Researcher: This site on holo-[acyl-carrier-protein] synthase mixes exposed hydrophobic side chains with arginines, so a binder has to cover greasy surface while accommodating positive charge.

The target is: MILGIGTDLCDIRRIENSLERFGERFTHRVFTDGEREKCDRRAARGPSYARRFAAKEACAKALGTGMSQGVFWRDMEVINAASGQPTLRLTGGAREHLARMVPPGHEARLHVTLTDEPPLAQAFVIIEAVPVAGAS

The starting minibinder, 92 residues long, is: SPDYSGLPLYPQIVLDDFDHLMRALAAVFRANGSDPVAAVNRVFDAYAVNNDFVEVIAELVGASDPQYRLLKRLYDRVEASGLASEERRRHR

Predicted complex (target, then binder):
């Protein structure tokens, strides 16, 4: 069953402005170590950060909280599955909130898609509850 | 909440966090009859309040701002208590 849905459009130029003006103060506040390592290896860092920023906003909308109710930016990490497909790893308050949304006998599955068409980056997040194998 | 929509993205995020933080701290003081330092430390852990955050707030609102001065006093007390987590103090 679908527990939530969210989307966000992020202006890459706003991300690039904050990278230039505030550097690591900005990136440490919003992004995990793993995200920064991946983004900072890119020749064009702005779009990479912007896609992840949009993903966190979209995820917060799918949770129904926004960046409130104990859901913080760094609690939502964009990672790649073994397939190479993007997904989100939730920790801290975001994970705790997600756990409260999931019915007994189910586990959460996040579906994430990211794209950019300059000057915009976009993310789309669906939160799904799926039955745990052998549960009923 | 104040409208920060005219600011660059990073200052906007920091000021939004500051507003939520100061509301959370006010709730702690209204409710808490016990040691406020431990309760404040738990809020600081949740908001990842470190020295860099406190310095950025001072830059954005000014060192004479009453809410900043309260935050700074509480930050110094929590630091002196030794309760602040290693993760919160790290730059990563």
């Amino acid at each position: 069953m679908i527990l939530g849905i969210g989307t966000d459009l992020c202006d890459i130029r706003r991300i690039e402005n904050s990278l230039e003006r505030f550097g690591e103060r900005f990136t440490h506040r919003v992004f995990t170590d793993g995200e920064r390592e991946k983004c900072d290896r890119r020749a064009a860092r702005g779009p990479s950060y912007a896609r992840r920023f949009a993903a966190k906003e979209a995820c917060a909308k799918a949770l129904g909280t926004g960046m409130s109710q104990g859901v913080f930016w760094r609690d939502m990490e964009v990672i790649n599955a073994a397939s190479g497909q993007p997904t989100l790893r939730l920790t801290g308050g975001a994970r705790e909130h997600l756990a409260r949304m999931v019915p007994p006998g189910h586990e959460a599955r996040l579906h994430v898609t990211l794209t950019d068409e300059p000057p915009l980056a976009q993310a789309f997040v669906i939160i799904e509850a799926v039955p745990v194998a052998g549960a009923s | 909440s104040p409208d920060y929509s005219g600011l660059p993205l990073y200052p906007q995020i920091v000021l939004d966090d500051f507003d939520h933080l100061m509301r959370a701290l006010a709730a702690v003081f209204r409710a808490n009859g016990s040691d406020p330092v431990a309760a404040v430390n738990r809020v600081f852990d949740a908001y990842a309040v470190n020295n860099d955050f406190v310095e950025v707030i001072a830059e954005l609102v000014g060192a004479s701002d009453p809410q900043y001065r309260l935050l700074k006093r509480l930050y110094d007390r929590v630091e002196a208590s030794g309760l602040a987590s290693e993760e919160r103090r790290r730059h990563r």

Modeller: All the structures and binding effects here are computed estimates, which only experiments could confirm.

Researcher: What does Q12->W + A46->M do? In the binder's first helix, Q12 hydrogen-bonds to target R14; in its second, A46 rests against target F72.

Modeller: That is a large predicted loss. W12 only grazes target E57 and W73, while M46 still meets F72. Losing glutamine's hydrogen bond may matter, although binder L7 gains one to R14, and either bulkier residue could be responsible.

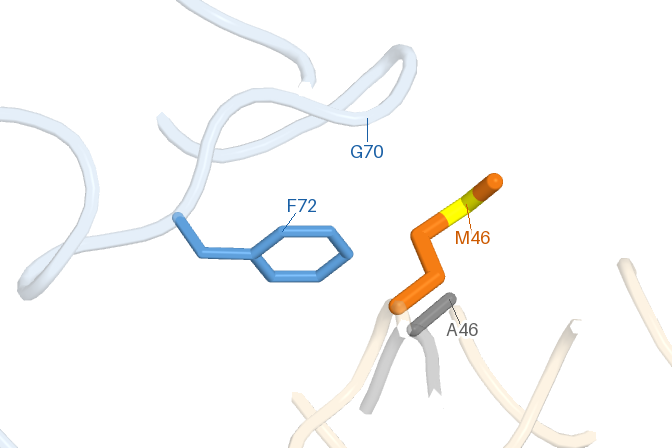
A46->M beside target G70 and F72, with the old side chain gray, the new one orange and target residues blue. These views use one predicted model apiece and draw its polar contacts as dashes; a bond that most other predictions lack is treated as absent in the text.

Researcher: And D17->Q + Y47->D? Binder D17 forms a salt bridge with target R29. Binder Y47 makes a backbone hydrogen bond to that arginine and touches target F72.

Modeller: The variant ranks far worse, with no reliable placement on the target. Removing a charge pair while putting a carboxylate beside an aromatic ring plausibly explains it.

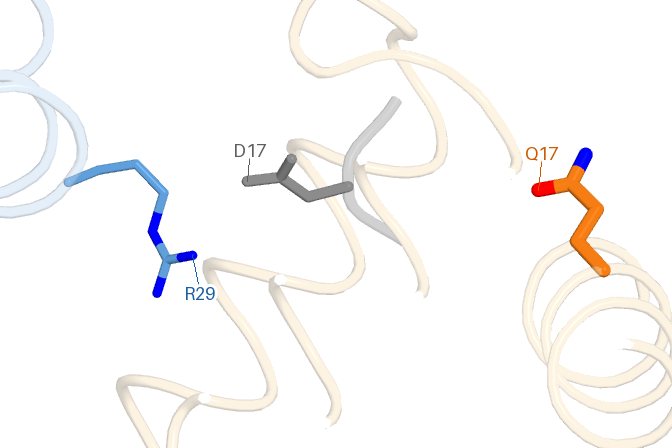
D17->Q near target R29, with the variant overlaid on the earlier pose.

Researcher: In the binder's third helix, V56 lies against target R25. What about V56->D?

Modeller: Predicted affinity rises, and this becomes the working design. D56 forms a salt bridge with R25, as does binder E55 now, and binder D52 adds a backbone hydrogen bond. A carboxylate probably suits arginine's charge better than valine does.

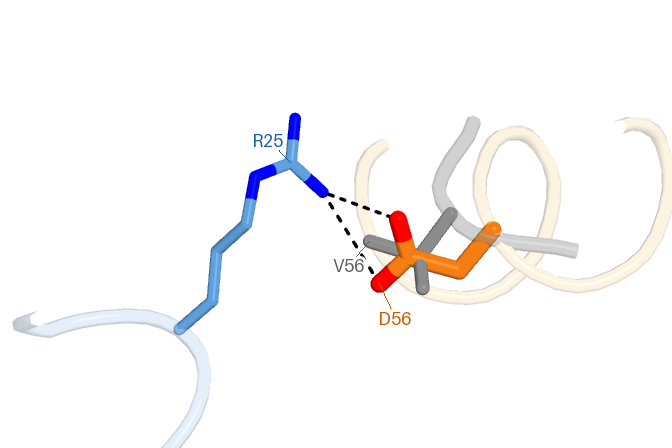
V56->D beside target R25.

Researcher: How about Y47->M + A48->H? Both old residues hydrogen-bond through their backbones to target R29, and Y47 contacts target F72.

Modeller: It is a predicted gain, and both mutations carry forward. Those contacts persist, H48 reaches target R74 from its loop, and binder H20 gains hydrogen bonds to the backbone of target Q69 and G70. These additions may outweigh some packing lost elsewhere, but neither mutation earns the credit alone.

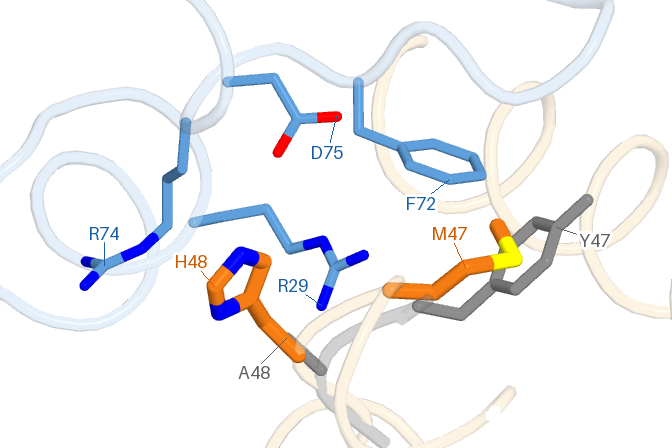
Y47->M + A48->H with target R29, F72, R74 and D75.

Researcher: Then H20->Q + V49->I? From the first helix, H20 bonds to the target loop's backbone at M67, Q69 and G70, and touches S68 and F72. Binder loop residue V49 just brushes target R29.

Modeller: The ranking hardly moves, so the working design stays. Q20 keeps only the M67 bond, and I49 remains peripheral. Histidine's fuller network appears dispensable in this pairing.

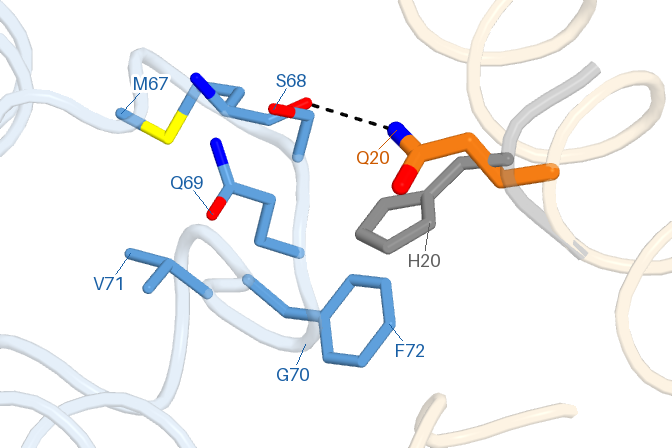
H20->Q against the target loop from M67 to F72.

Researcher: What of M47->A + V49->I? M47 has the backbone bond to target R29 and the contact with F72, while V49 skims R29.

Modeller: This ranks better and becomes the working design. The contacts are essentially unchanged and don't explain the gain, though they show that alanine can supply them at position 47.

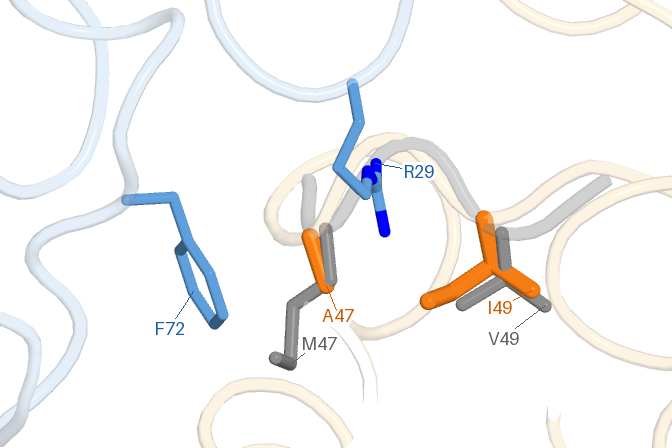
M47->A + V49->I near target R29 and F72.

Researcher: Consider Y10->E + H20->Y. First-helix Y10 nestles among target F22, R25, F26 and R29, with a backbone hydrogen bond to S18. H20 holds the target loop.

Modeller: Predicted affinity falls sharply, and no dependable bound arrangement emerges. Glutamate probably cannot replace the ring's packing, but tyrosine might also crowd the loop.

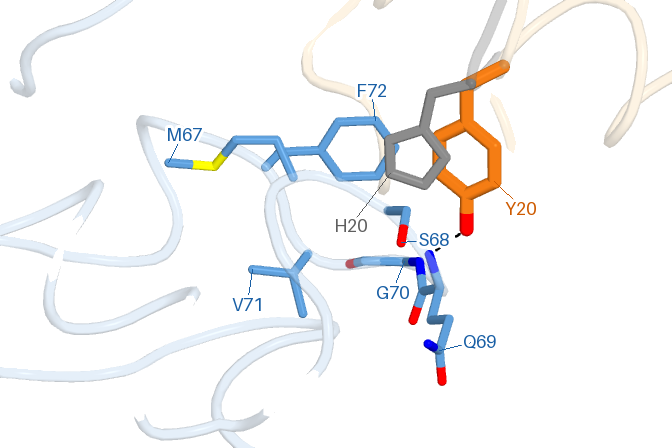
H20->Y beside target residues M67 to F72.

Researcher: And H20->T + H48->W? H20 has its loop contacts, while H48 touches target R74 and hydrogen-bonds to D75 and, by its backbone, R29.

Modeller: The pair is predicted to weaken binding. T20 retains target M67, S68 and F72, and W48 lies against R29 and R74 without the D75 bond. Lost polar contacts at either position could account for it.

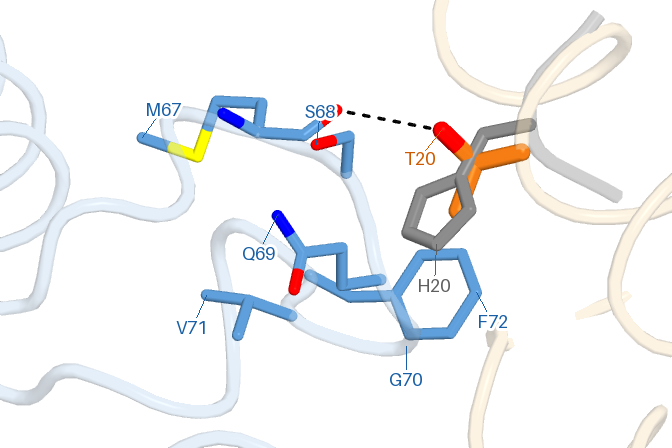
H20->T with the target's M67 to F72 loop.

Researcher: The binder's own F53 leans on target R29. What happens with F53->V?

Modeller: It is predicted to be harmless, but isn't kept. Valine still meets R29, suggesting that this contact needs no aromatic ring.

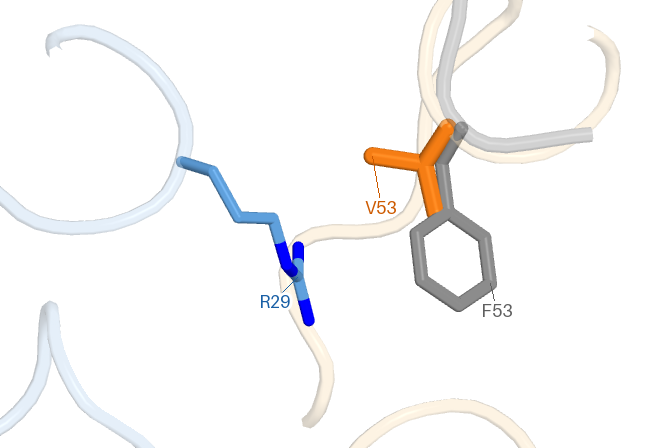
Binder F53->V next to target R29.

Researcher: What about P8->Q, where a binder loop lightly touches target N17, R21 and F22?

Modeller: Predicted affinity holds steady, and proline stays. Q8 merely grazes R21, so the position probably contributes little.

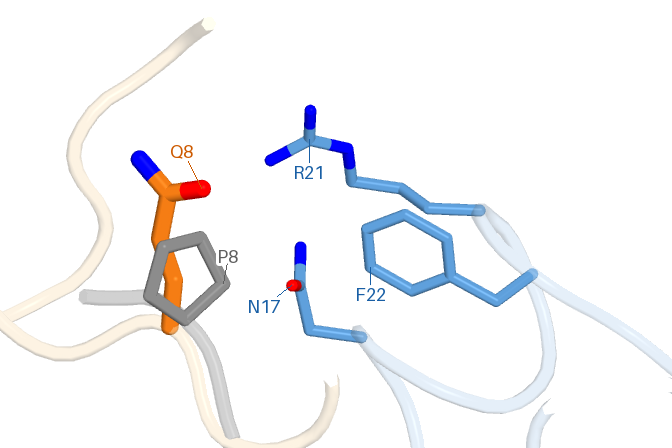
P8->Q near target N17, R21 and F22.

Researcher: How does H20->R + H48->Q fare? These histidines engage the target loop and target R29, R74 and D75, respectively.

Modeller: It ranks far worse. R20 contacts only target M67 and S68, while Q48 gains a hydrogen bond to R74 but loses D75. Both variants replacing H48 lose that bond and rank lower, hinting that it matters, but both also alter position 20.

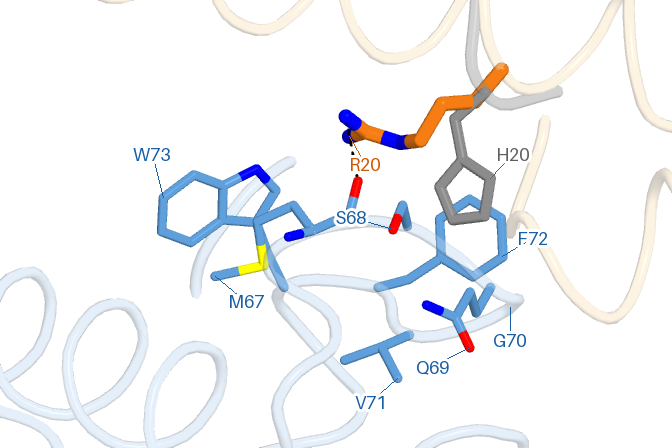
H20->R alongside target residues M67 to W73.

Researcher: And H20->M + A31->R? H20 bonds to the target loop, whereas binder A31 has no consistent target contact.

Modeller: There is no appreciable predicted change, and neither is adopted. M20 lies against target M67, S68, G70 and F72, and R31 stays uninvolved. Nonpolar packing can apparently stand in for histidine's hydrogen bonds.

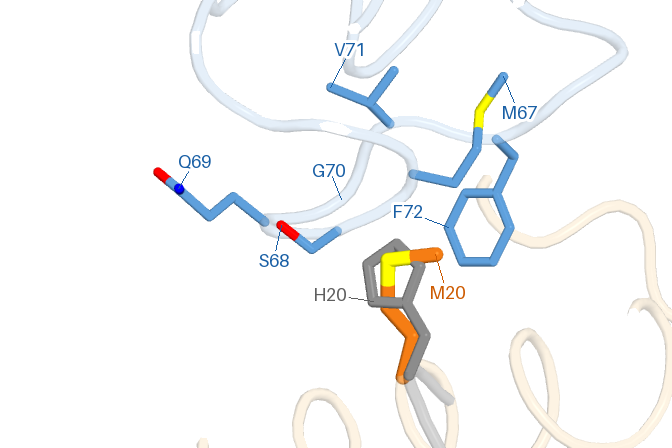
H20->M against target residues M67 to F72.

Researcher: In the binder's fifth helix, E87 pairs with target R74, and H91 hydrogen-bonds to target H28 and D33. What does E87->Q + H91->Y do?

Modeller: It ranks level with the working design, which stands. Q87 loses the salt bridge, while Y91 touches both of histidine's partners and bonds to D33. That bridge seems optional, unless tyrosine compensates.

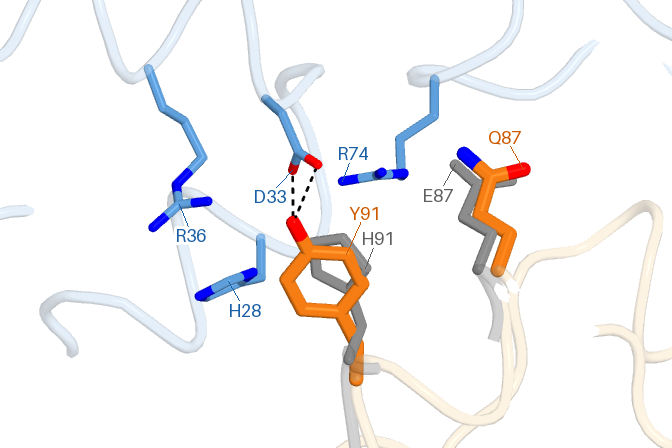
E87->Q + H91->Y with target H28, D33, R36 and R74.

Researcher: What about L9->H + I13->R in the first helix? L9 contacts target R14, I15, F26 and F53; I13 contacts target F26, V30, F53 and W73.

Modeller: The predicted loss is large, leaving the binding geometry uncertain. Burying polar or charged groups in this mostly hydrophobic patch is probably costly, though the two effects can't be separated.

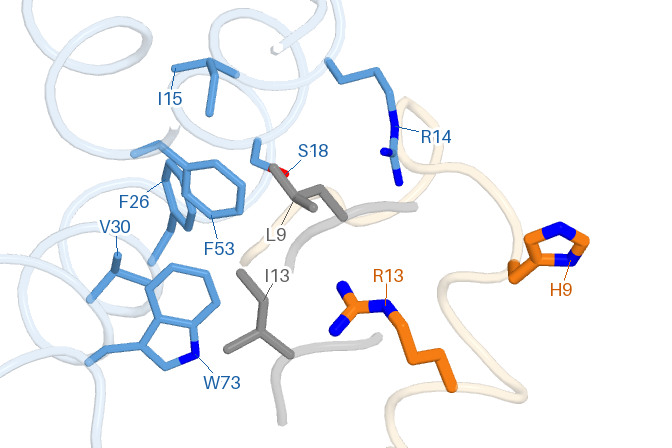
L9->H + I13->R overlaid on the earlier pose, among target residues including I15, F26, V30, F53 and W73.

Researcher: Binder R23 only brushes target S68. Does R23->G matter?

Modeller: It is predicted to be neutral and isn't retained. Glycine makes no lasting target contact, but there was presumably little to lose.

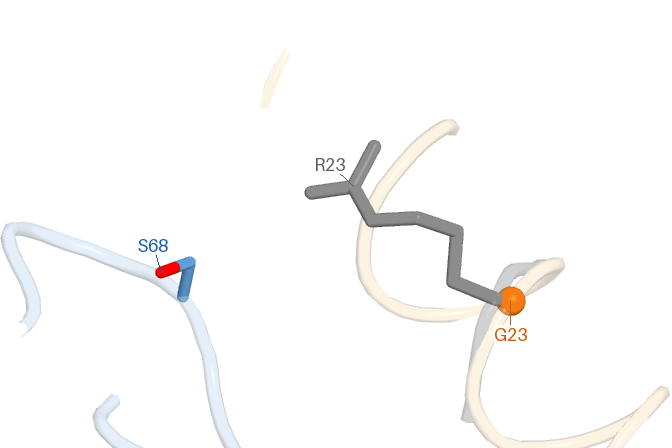
R23->G near target S68.

Researcher: And Y10->F + I49->T? Y10 sits among target S18, F22, R25, F26 and R29, while I49 scarcely reaches R29.

Modeller: That is predicted to be very harmful, and no trustworthy pose remains to explain why. Tyrosine's hydroxyl may matter, although its bond to S18 uses the backbone, or threonine may unsettle the binder's loop.

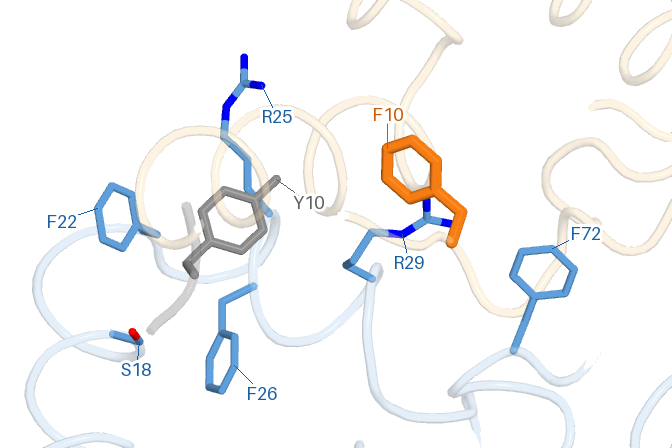
Y10->F superimposed on the earlier pose, with target S18, F22, R25, F26, R29 and F72.

Researcher: Binder D52 and E55 both form salt bridges with target R25. What of D52->Y + E55->W?

Modeller: Predicted affinity is about the same, and the acids stay. Y52 rests against R25, while W55 hardly reaches it. Binder D56 remains and may provide enough countercharge.

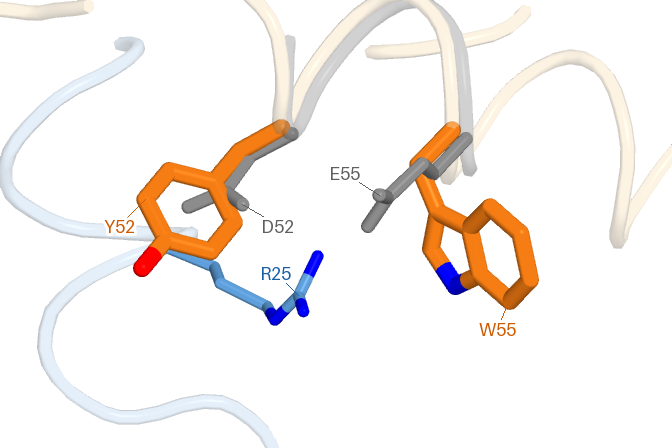
D52->Y + E55->W around target R25.

Researcher: How about E87->D, shortening the acid paired with target R74?

Modeller: The ranking is essentially unchanged, so E87 stays. Aspartate keeps the salt bridge, suggesting either length fits.

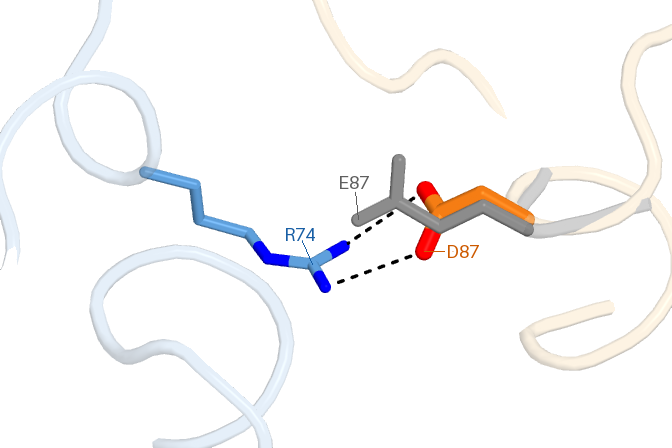
E87->D beside target R74.

Researcher: Which design is best overall?

Modeller: The one carrying Y47->A + A48->H + V49->I + V56->D, which ranks far better than the start: SPDYSGLPLYPQIVLDDFDHLMRALAAVFRANGSDPVAAVNRVFDAAHINNDFVEDIAELVGASDPQYRLLKRLYDRVEASGLASEERRRHR

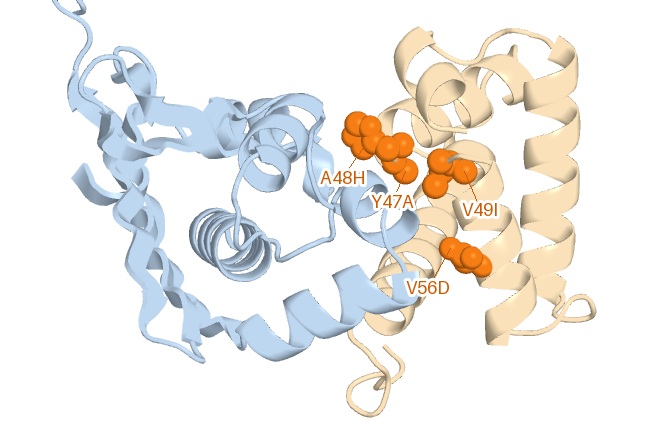
The final complex, with the target pale blue, the binder pale orange and side chains that differ from the start as orange spheres.

Researcher: So what does this target want from a binder?

Modeller: The predictions favor hydrophobic L9 and I13, together with Y10, over the patch around target F26. They favor acids facing arginines: binder D56 at target R25 is the one gain traced to a single mutation, while D17 at target R29 is less certain. A small residue suffices at binder position 47, alongside H48 and I49. Position 20 appears to accept histidine, glutamine or methionine, and binder positions 8, 23, 52, 53, 55, 87 and 91 show some latitude.

The predictions argue against putting charge into the hydrophobic patch, replacing H20 and H48 together, or enlarging Q12 and A46 together. Even the mild-looking Y10->F + I49->T is best avoided. All these warnings come from paired mutations, so individual blame remains an inference.